The target is a lipocalin-like domain-containing protein from Dysgonomonas.

Target sequence: MKHLSCVLLVVLVISCSSDNENEPEYIDNSLLWGSWYRKDTSVDSTVYIFKTDLCTSEYWETWPTTSKVDSYSWTYKLTKDNIILNDKHERPYKLAGNKLSVFENKSTWIEYTKVE

Starting antibody Fv, with heavy (HC) and light (LC) chains each numbered sequentially: VH: QVQLQQSDAELVKPGASVKISCKASGYTFTDYVIHWAKQKPEQGLEWIGYILSDTGHAKYNEKFKGKATLTADKSSSTAYMQLNSLTSEDSAVYFCKRSTFSHWGQGTTLTVSS VL: DIQMTQSPASLSVSVGETVTITCRASENIYRELAWYQQKQGKSPQLLVYAADFESDGVPSRFSGSGSGTQYSLKINSLQSEDFGSYYCQHNFGRSRTFGGGTRLEIK

In silico complex, binder last:
């Protein structure tokens, strides 16, 4: 198991706007760029790939051979507190070293590990 | 323009085998998995399994192991499902679908009758 | 394999009503769930994927929700063209089990 520094860059977006409804304050998303991995079982895994404006989820069978079985993609933007998918769907997130955690709607944090 | 074109309806006798085809076009066949489903008249959908079109490995719903055999031919961009030892319980419409969720074949009706 | 329990099995409703169909998975499926509409004699058509993402061209009266083991499809202000059958299907892991289906009939 690899250990990384617990120090994270926390980007605070301080709005000077009034209490009127405003668009979210989008922030730089480059810390998300790359591939993030979760081992589902001994024979399969899930990979999330963040590019500059596109997030792709891939499901992989890793035994008996390695193949991508399913995938789908979303556009995404990042705020201080959320990943915003397809300009509509907010998912709370945390970055801690090489770990990305995303809050599953209404219930549970799911953790992914950065892949190189 | 993604299309999955299935073979024509089949009328077969009990005990026979049948091979249903699913011809893919409009995309790179080996980039996606082909799933198969069964639907008996006035009943729900049952997932049969999927075939990894690039490697030829298949995964089956346990209920269909021994009944169904999934294969793929990369050179013709065609997936196949063979059904063995047919009985009247196998009479159904069979669908193929691409792993992206919006692309289904038109269905192939199988009638098993003596 | 992961079991999907869909309810209700059938429903008679009037145009303009709001309908909610539910699916419960036997274990966490991490929002890997799709909803399909199937009209009689046709192939199923995708309505929702990844629990709450509407497919292109799906009317805004359709919405999906849920996480963990509990998922729902909601149809607001039902239209006459919405009658037919509805299925959930999980796509978590190596299996792709369907729910038992819901037949939606116009009263």

All structures and outcomes here come from computer prediction, not from experiment.

## Variant 1

LC Tyr30, in CDR-L1, grazes target Glu104, and LC Arg96, in CDR-L3, forms a salt bridge with target Asp70. What does LC Tyr30Leu/Arg96Ile do to the starting design?

Prediction: The variant is less likely to bind, by the model, which finds no reliable pose. Isoleucine cannot pair with a carboxylate, but either replacement could be responsible. The starting design remains the template.

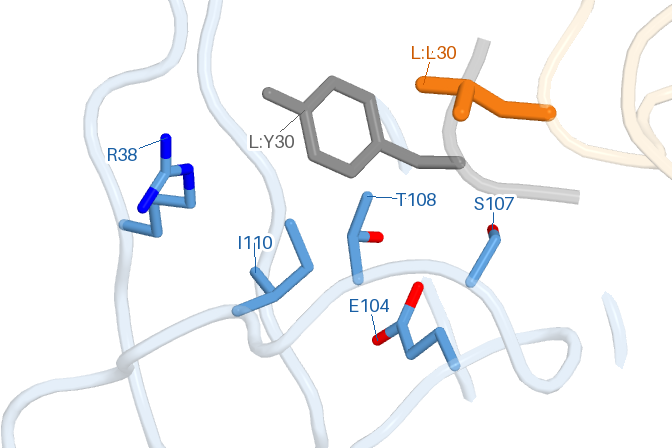
LC Tyr30Leu near target Glu104 and Ile110, with the old side chain gray, the new one orange and target residues blue. Only one of the repeated predictions is pictured each time, with dashes for its possible hydrogen bonds; the discussion ignores those that don't recur across predictions.

## Variant 2

LC Glu32, in CDR-L1, hydrogen-bonds to target Tyr72, while LC Phe92, in CDR-L3, has no stable contact. How does LC Glu32Arg/Phe92Tyr fare?

Prediction: Predicted binding is improved, and this becomes the template. LC Arg32 lies against target Tyr59, and LC Tyr92 brushes target Thr41. A positive charge may suit the surroundings of target Asp40 and Asp70, though neither replacement is tested alone.

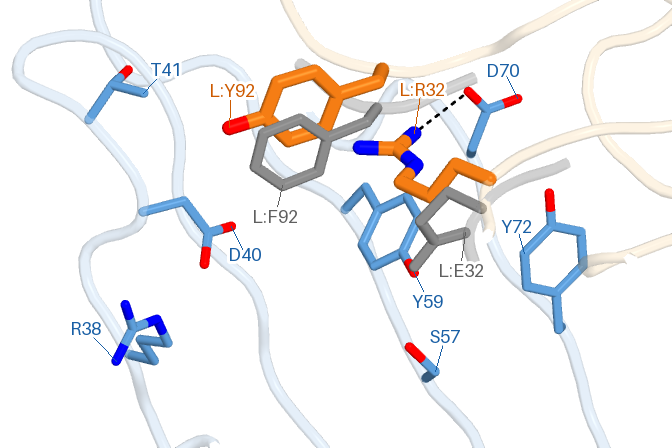
LC Glu32Arg/Phe92Tyr with target Thr41, Tyr59, Asp70 and Tyr72.

## Variant 3

HC Ser99, in CDR-H3, now only skims target Val69 and Asp70. What follows from HC Ser99Asn?

Prediction: Predicted binding is essentially unchanged, so the template stays. The amide hydrogen-bonds to the backbone of target Val69, and HC Thr100 bonds to target Asp70, but LC Arg96 loses its salt bridge there. The gains and the loss may cancel.

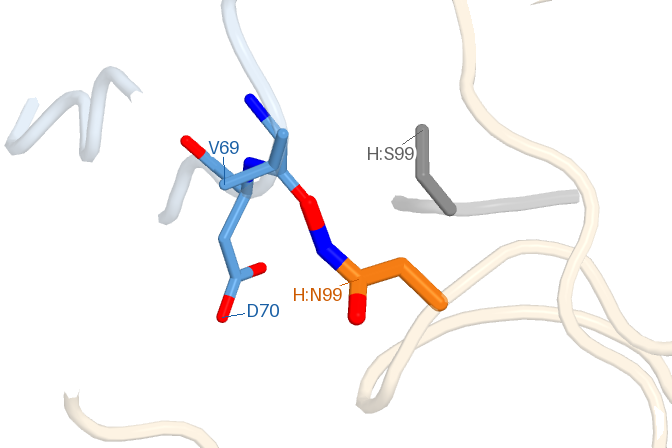
HC Ser99Asn beside target Val69 and Asp70.

## Variant 4

In CDR-L3, LC Gly93 lightly contacts target Asp44. LC Arg94 rests on target Val43 and Glu61, forms a salt bridge with the latter and bonds to the backbone of target Trp63. What is the effect of LC Gly93Glu/Arg94Asn?

Prediction: The pair is predicted to weaken binding greatly and is dropped. No trustworthy pose emerges. Adding an acid while removing a base probably suits this acidic patch badly, and the loop may also need glycine's flexibility.

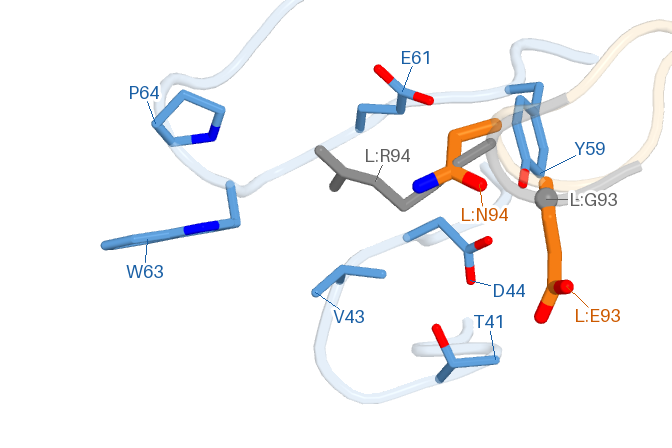
LC Gly93Glu/Arg94Asn near target Val43, Asp44, Glu61 and Trp63.

## Variant 5

LC Arg94 again starts in contact with target Val43, Glu61 and Trp63. What happens with LC Arg94Lys alone?

Prediction: The variant is about level by the score, and arginine stays. LC Lys94 keeps only the packing on target Val43, while HC Lys59 takes over the bonds to target Glu61 and Trp63. The salt bridge from LC Arg96 to target Asp70 also goes. Apparently either chain can supply the charge that target Glu61 pairs with.

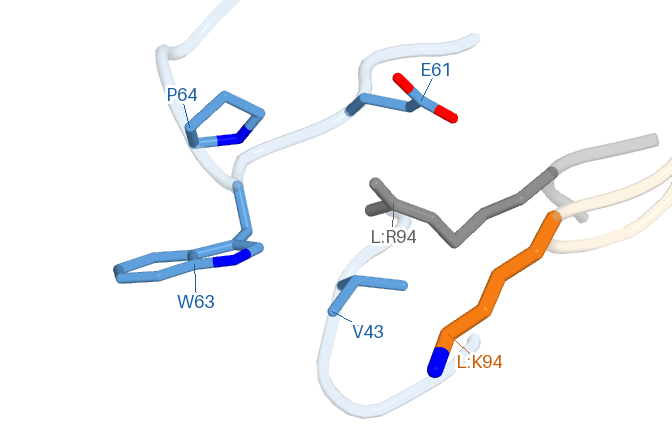
LC Arg94Lys with target Val43, Glu61 and Trp63.

## Variant 6

HC Leu52, in CDR-H2, sits against target Ser67. How does HC Leu52Asn compare with the template?

Prediction: It is a better predicted binder and is carried forward. The amide hydrogen-bonds to target Ser67 and the backbone of target Thr66. Nearby, HC Asp31 and Tyr32 engage target Lys68, and HC His35 bonds to the backbone of target Val69. This stretch seems to offer polar partners that leucine cannot use.

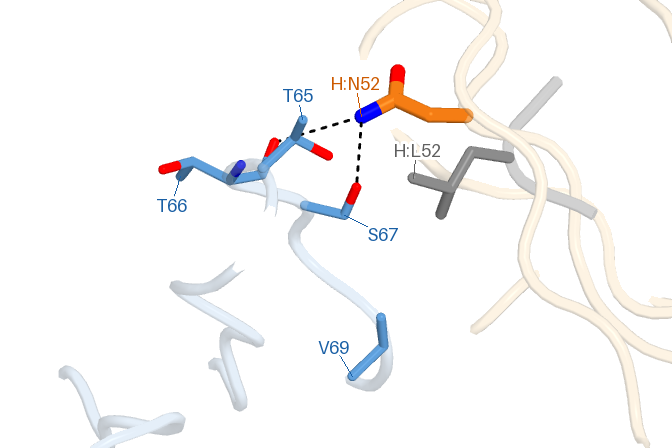
HC Leu52Asn alongside target Thr66, Ser67 and Val69.

## Variant 7

HC Ser99 now shares a backbone hydrogen bond with target Ser71, and LC Tyr92 grazes target Thr41 and Tyr59. What results from HC Ser99Thr/LC Tyr92Lys?

Prediction: Predicted binding is reduced, and neither replacement is kept. Both new residues touch the target only faintly. The bond to target Ser71 disappears, as do those made by HC Asp31 and His35. Branched threonine may unsettle the heavy chain's fit, but a cost from lysine cannot be excluded.

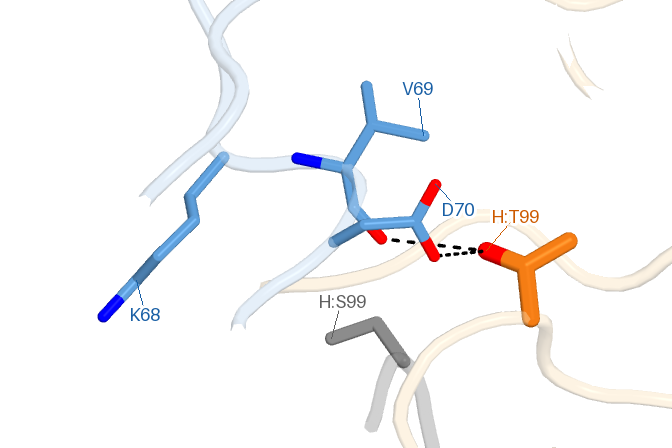
HC Ser99Thr near target Lys68, Val69 and Asp70.

## Variant 8

LC Arg31, in CDR-L1, leans on target Asn105 and Lys106, with its charge close to target Arg91 and Lys106. What does LC Arg31Met do?

Prediction: The replacement is predicted to strengthen binding and joins the template. Methionine keeps both packing contacts, while LC Tyr30 settles on target Asn105 and LC Asp52 on target His89. A similarly long, flexible but neutral side chain probably preserves the fit while relieving repulsion between positive charges.

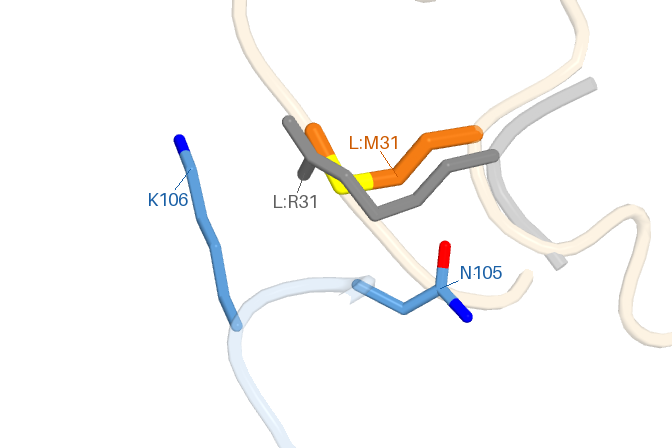
LC Arg31Met against target Asn105 and Lys106.

## Variant 9

LC Asn91, in CDR-L3, rests on target Asp70 and hydrogen-bonds to target Tyr72. How does the longer amide of LC Asn91Gln fare?

Prediction: It is inferior by the score, so asparagine stays. The bond to target Tyr72 survives, but the packing on target Asp70 is lost, as is that of HC Tyr50 on target Ser67. The extra methylene may make a poorer fit.

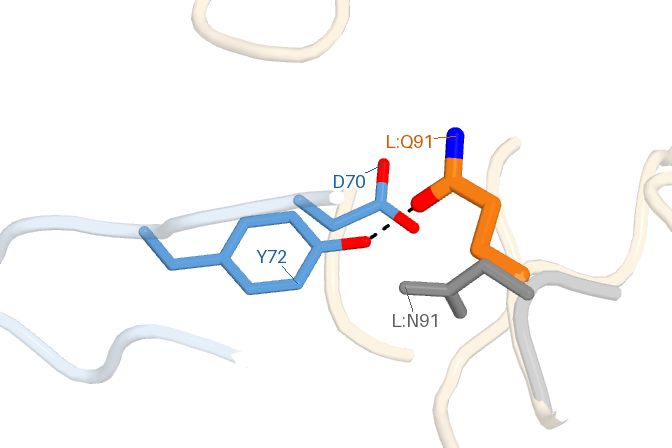
LC Asn91Gln with target Asp70 and Tyr72.

## Variant 10

HC Tyr32, in CDR-H1, now just brushes target Lys68 and Ser71. What is the effect of HC Tyr32Asn?

Prediction: The model finds the variant about as likely to bind, and the template stands. Asparagine makes the same faint contacts, suggesting that the ring contributes little here.

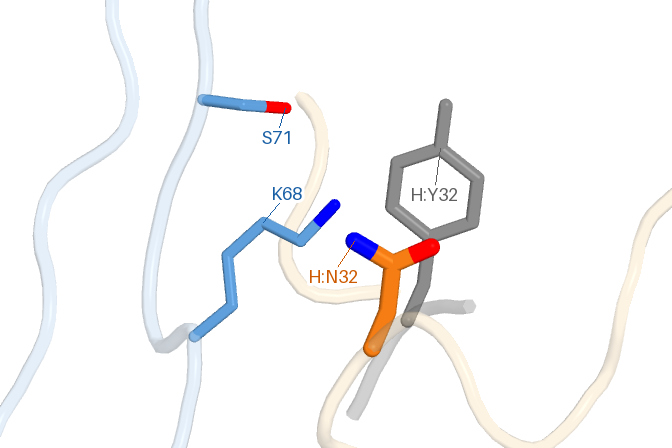
HC Tyr32Asn near target Lys68 and Ser71.

## Variant 11

HC Ser99 skims the target strand from Lys68 to Ser71, and LC Arg32 lies on target Tyr59. What happens with HC Ser99Trp/LC Arg32Tyr?

Prediction: This is a poorer predicted binder and is set aside. HC Trp99 packs against target Asp70, but LC Tyr32 only grazes target Tyr72 and Asn105. LC Tyr49 loses its bond to target Asn86, and LC Ala50 leaves target Tyr72. Added bulk or lost charge could be the cause.

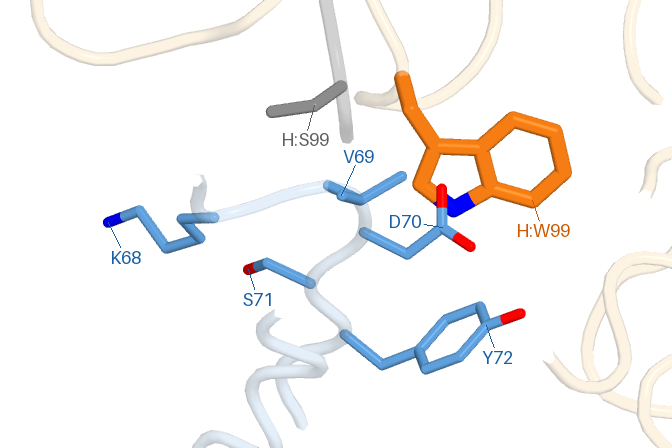
HC Ser99Trp beside target Val69, Asp70 and Tyr72.

## Variant 12

Framework residue LC Tyr49 lies against target Tyr72 and Trp74 and hydrogen-bonds to target Asn86 and the Ser73 backbone. LC Asn91 contacts target Asp70 and bonds to target Tyr72. What follows from LC Tyr49Leu/Asn91Ala?

Prediction: Predicted binding is sharply reduced, and the template is retained. Leucine still meets both aromatic rings, while alanine only brushes target Tyr59 and Asp70. Both positions lose their hydrogen bonds, suggesting that nonpolar contact alone is not enough, though their shares cannot be separated.

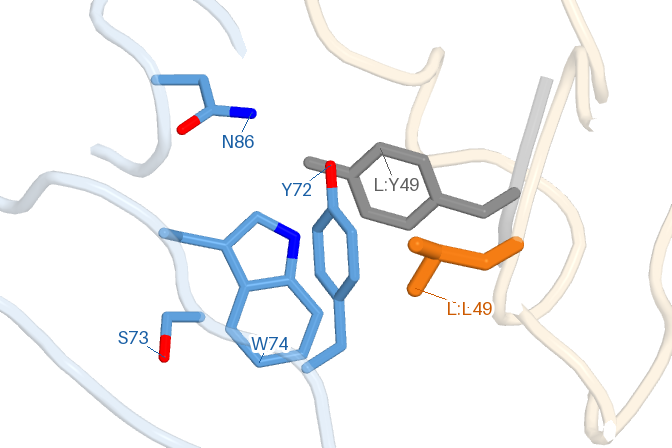
LC Tyr49Leu with target Tyr72, Ser73, Trp74 and Asn86.

## Variant 13

LC Met31 rests on target Asn105 and Lys106. How does LC Met31Tyr compare?

Prediction: The replacement is predicted to weaken binding, so methionine stays. Tyrosine packs on target Asn105 and bonds to the backbone of target Lys106. However, LC Asp52 loses its salt bridge with that lysine, and LC Tyr30 leaves target Asn105. The rigid ring may disturb its neighbors more than its new bond repays.

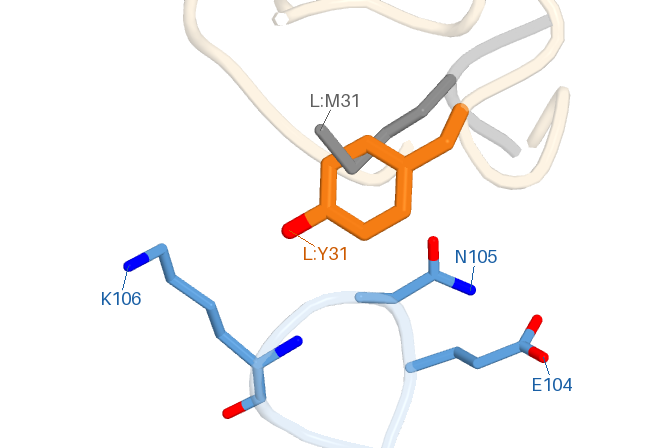
LC Met31Tyr beside target Asn105 and Lys106.

## Variant 14

LC Tyr49 contacts target Tyr72, Ser73, Trp74 and Asn86. LC Asp52, in CDR-L2, meets target His89 through packing and a backbone hydrogen bond, and pairs with target Lys106. What does LC Tyr49Lys/Asp52Gln do?

Prediction: The variant is far less likely to bind, by the model, and is discarded. No dependable pose is found. Removing an aromatic contact and making the binder more positive beside basic target residues could both contribute.

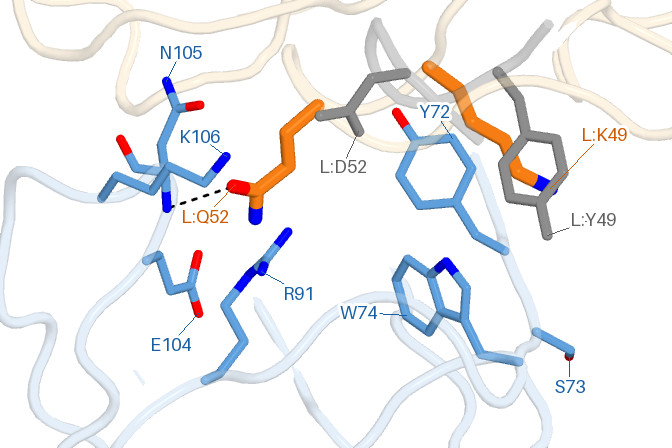
LC Tyr49Lys/Asp52Gln near target Tyr72, Trp74, Arg91 and Lys106.

## Variant 15

LC Tyr30 lies on target Asn105, while LC Asp52 engages target His89 and Lys106. What results from LC Tyr30Met/Asp52Glu?

Prediction: The variant is far superior by the score and becomes the template. LC Glu52 keeps aspartate's contacts, adding a salt bridge with target Arg91 and another hydrogen bond to target His89. LC Met30 touches target Asn105 and Ile110, and framework residues LC Ser67 and Gly68 also reach target Asn105. Glutamate's longer reach and methionine's flexible packing may both help, but neither is isolated.

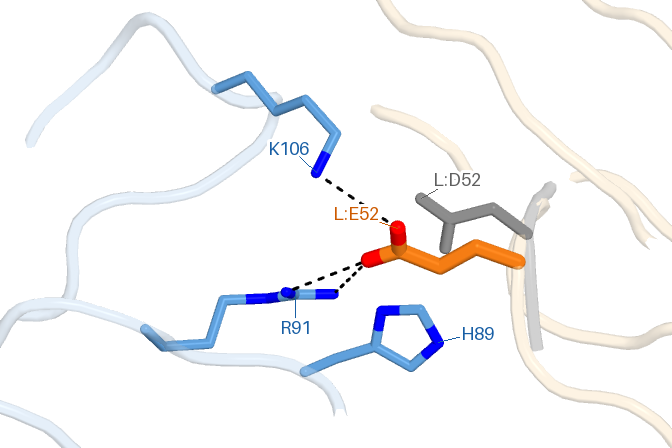
LC Asp52Glu with target His89, Arg91 and Lys106.

## Variant 16

HC His57, in CDR-H2, sits against target Pro64. What is the effect of HC His57Tyr?

Prediction: Predicted binding is practically unchanged, and histidine is retained. Tyrosine covers target Pro64 and Thr65, and HC Lys59 gains packing on target Glu61. Extra contact with this loop seems to add little.

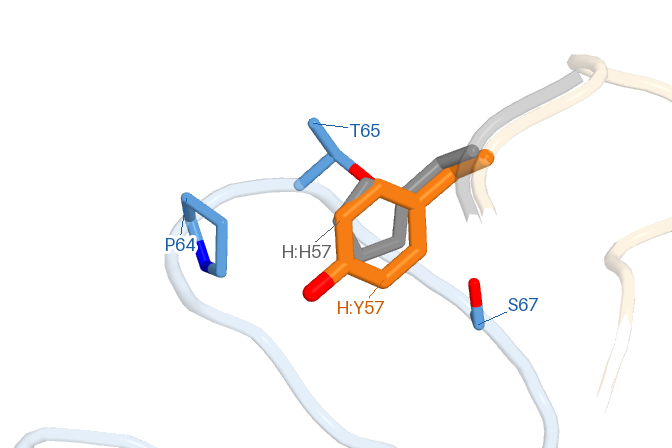
HC His57Tyr near target Pro64 and Thr65.

## The best design and what the target favors

Variant 15 is the best design, a far better predicted binder than the start, with a confidently modelled interface. It carries HC Leu52Asn and LC Tyr30Met/Arg31Met/Glu32Arg/Asp52Glu/Phe92Tyr.

Final sequence: VH: QVQLQQSDAELVKPGASVKISCKASGYTFTDYVIHWAKQKPEQGLEWIGYINSDTGHAKYNEKFKGKATLTADKSSSTAYMQLNSLTSEDSAVYFCKRSTFSHWGQGTTLTVSS VL: DIQMTQSPASLSVSVGETVTITCRASENIMMRLAWYQQKQGKSPQLLVYAAEFESDGVPSRFSGSGSGTQYSLKINSLQSEDFGSYYCQHNYGRSRTFGGGTRLEIK

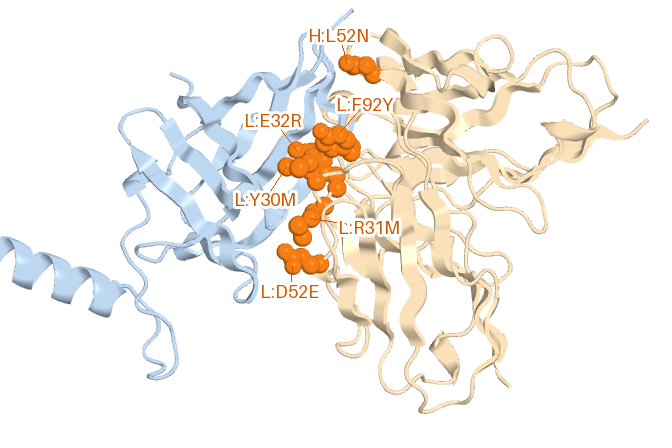
The whole final complex, with the target pale blue, the binder pale orange and side chains that differ from the start as orange spheres.

The predictions favor matching charge to each part of this target. Its basic patch at Arg91 and Lys106 suits glutamate at LC 52, and LC Glu54 pairs with target Lys88. Flexible, neutral side chains fit along target Asn105: methionine beats arginine and tyrosine at LC 31, and also appears at LC 30. The target's acidic Glu61 and Asp70 are met by LC Arg94, LC Arg96 and HC Lys59, although individual salt bridges can shift or lapse without predicted cost.

Between these patches, LC Tyr49 and Phe53 cover the target's aromatic surface at Tyr72 and Trp74. Short amides are favored at LC 91, bonding to target Tyr72, and at HC 52, bonding to target Thr66 and Ser67. HC 32 and 57 tolerate the replacements tried.

The model argues against positive charge or a bulky ring at LC 31 and a longer amide at LC 91. On weaker evidence, from paired replacements, it also disfavors losing LC Tyr49, neutralizing LC 52, making CDR-L3 less positive, and placing branched or bulky residues at HC 99.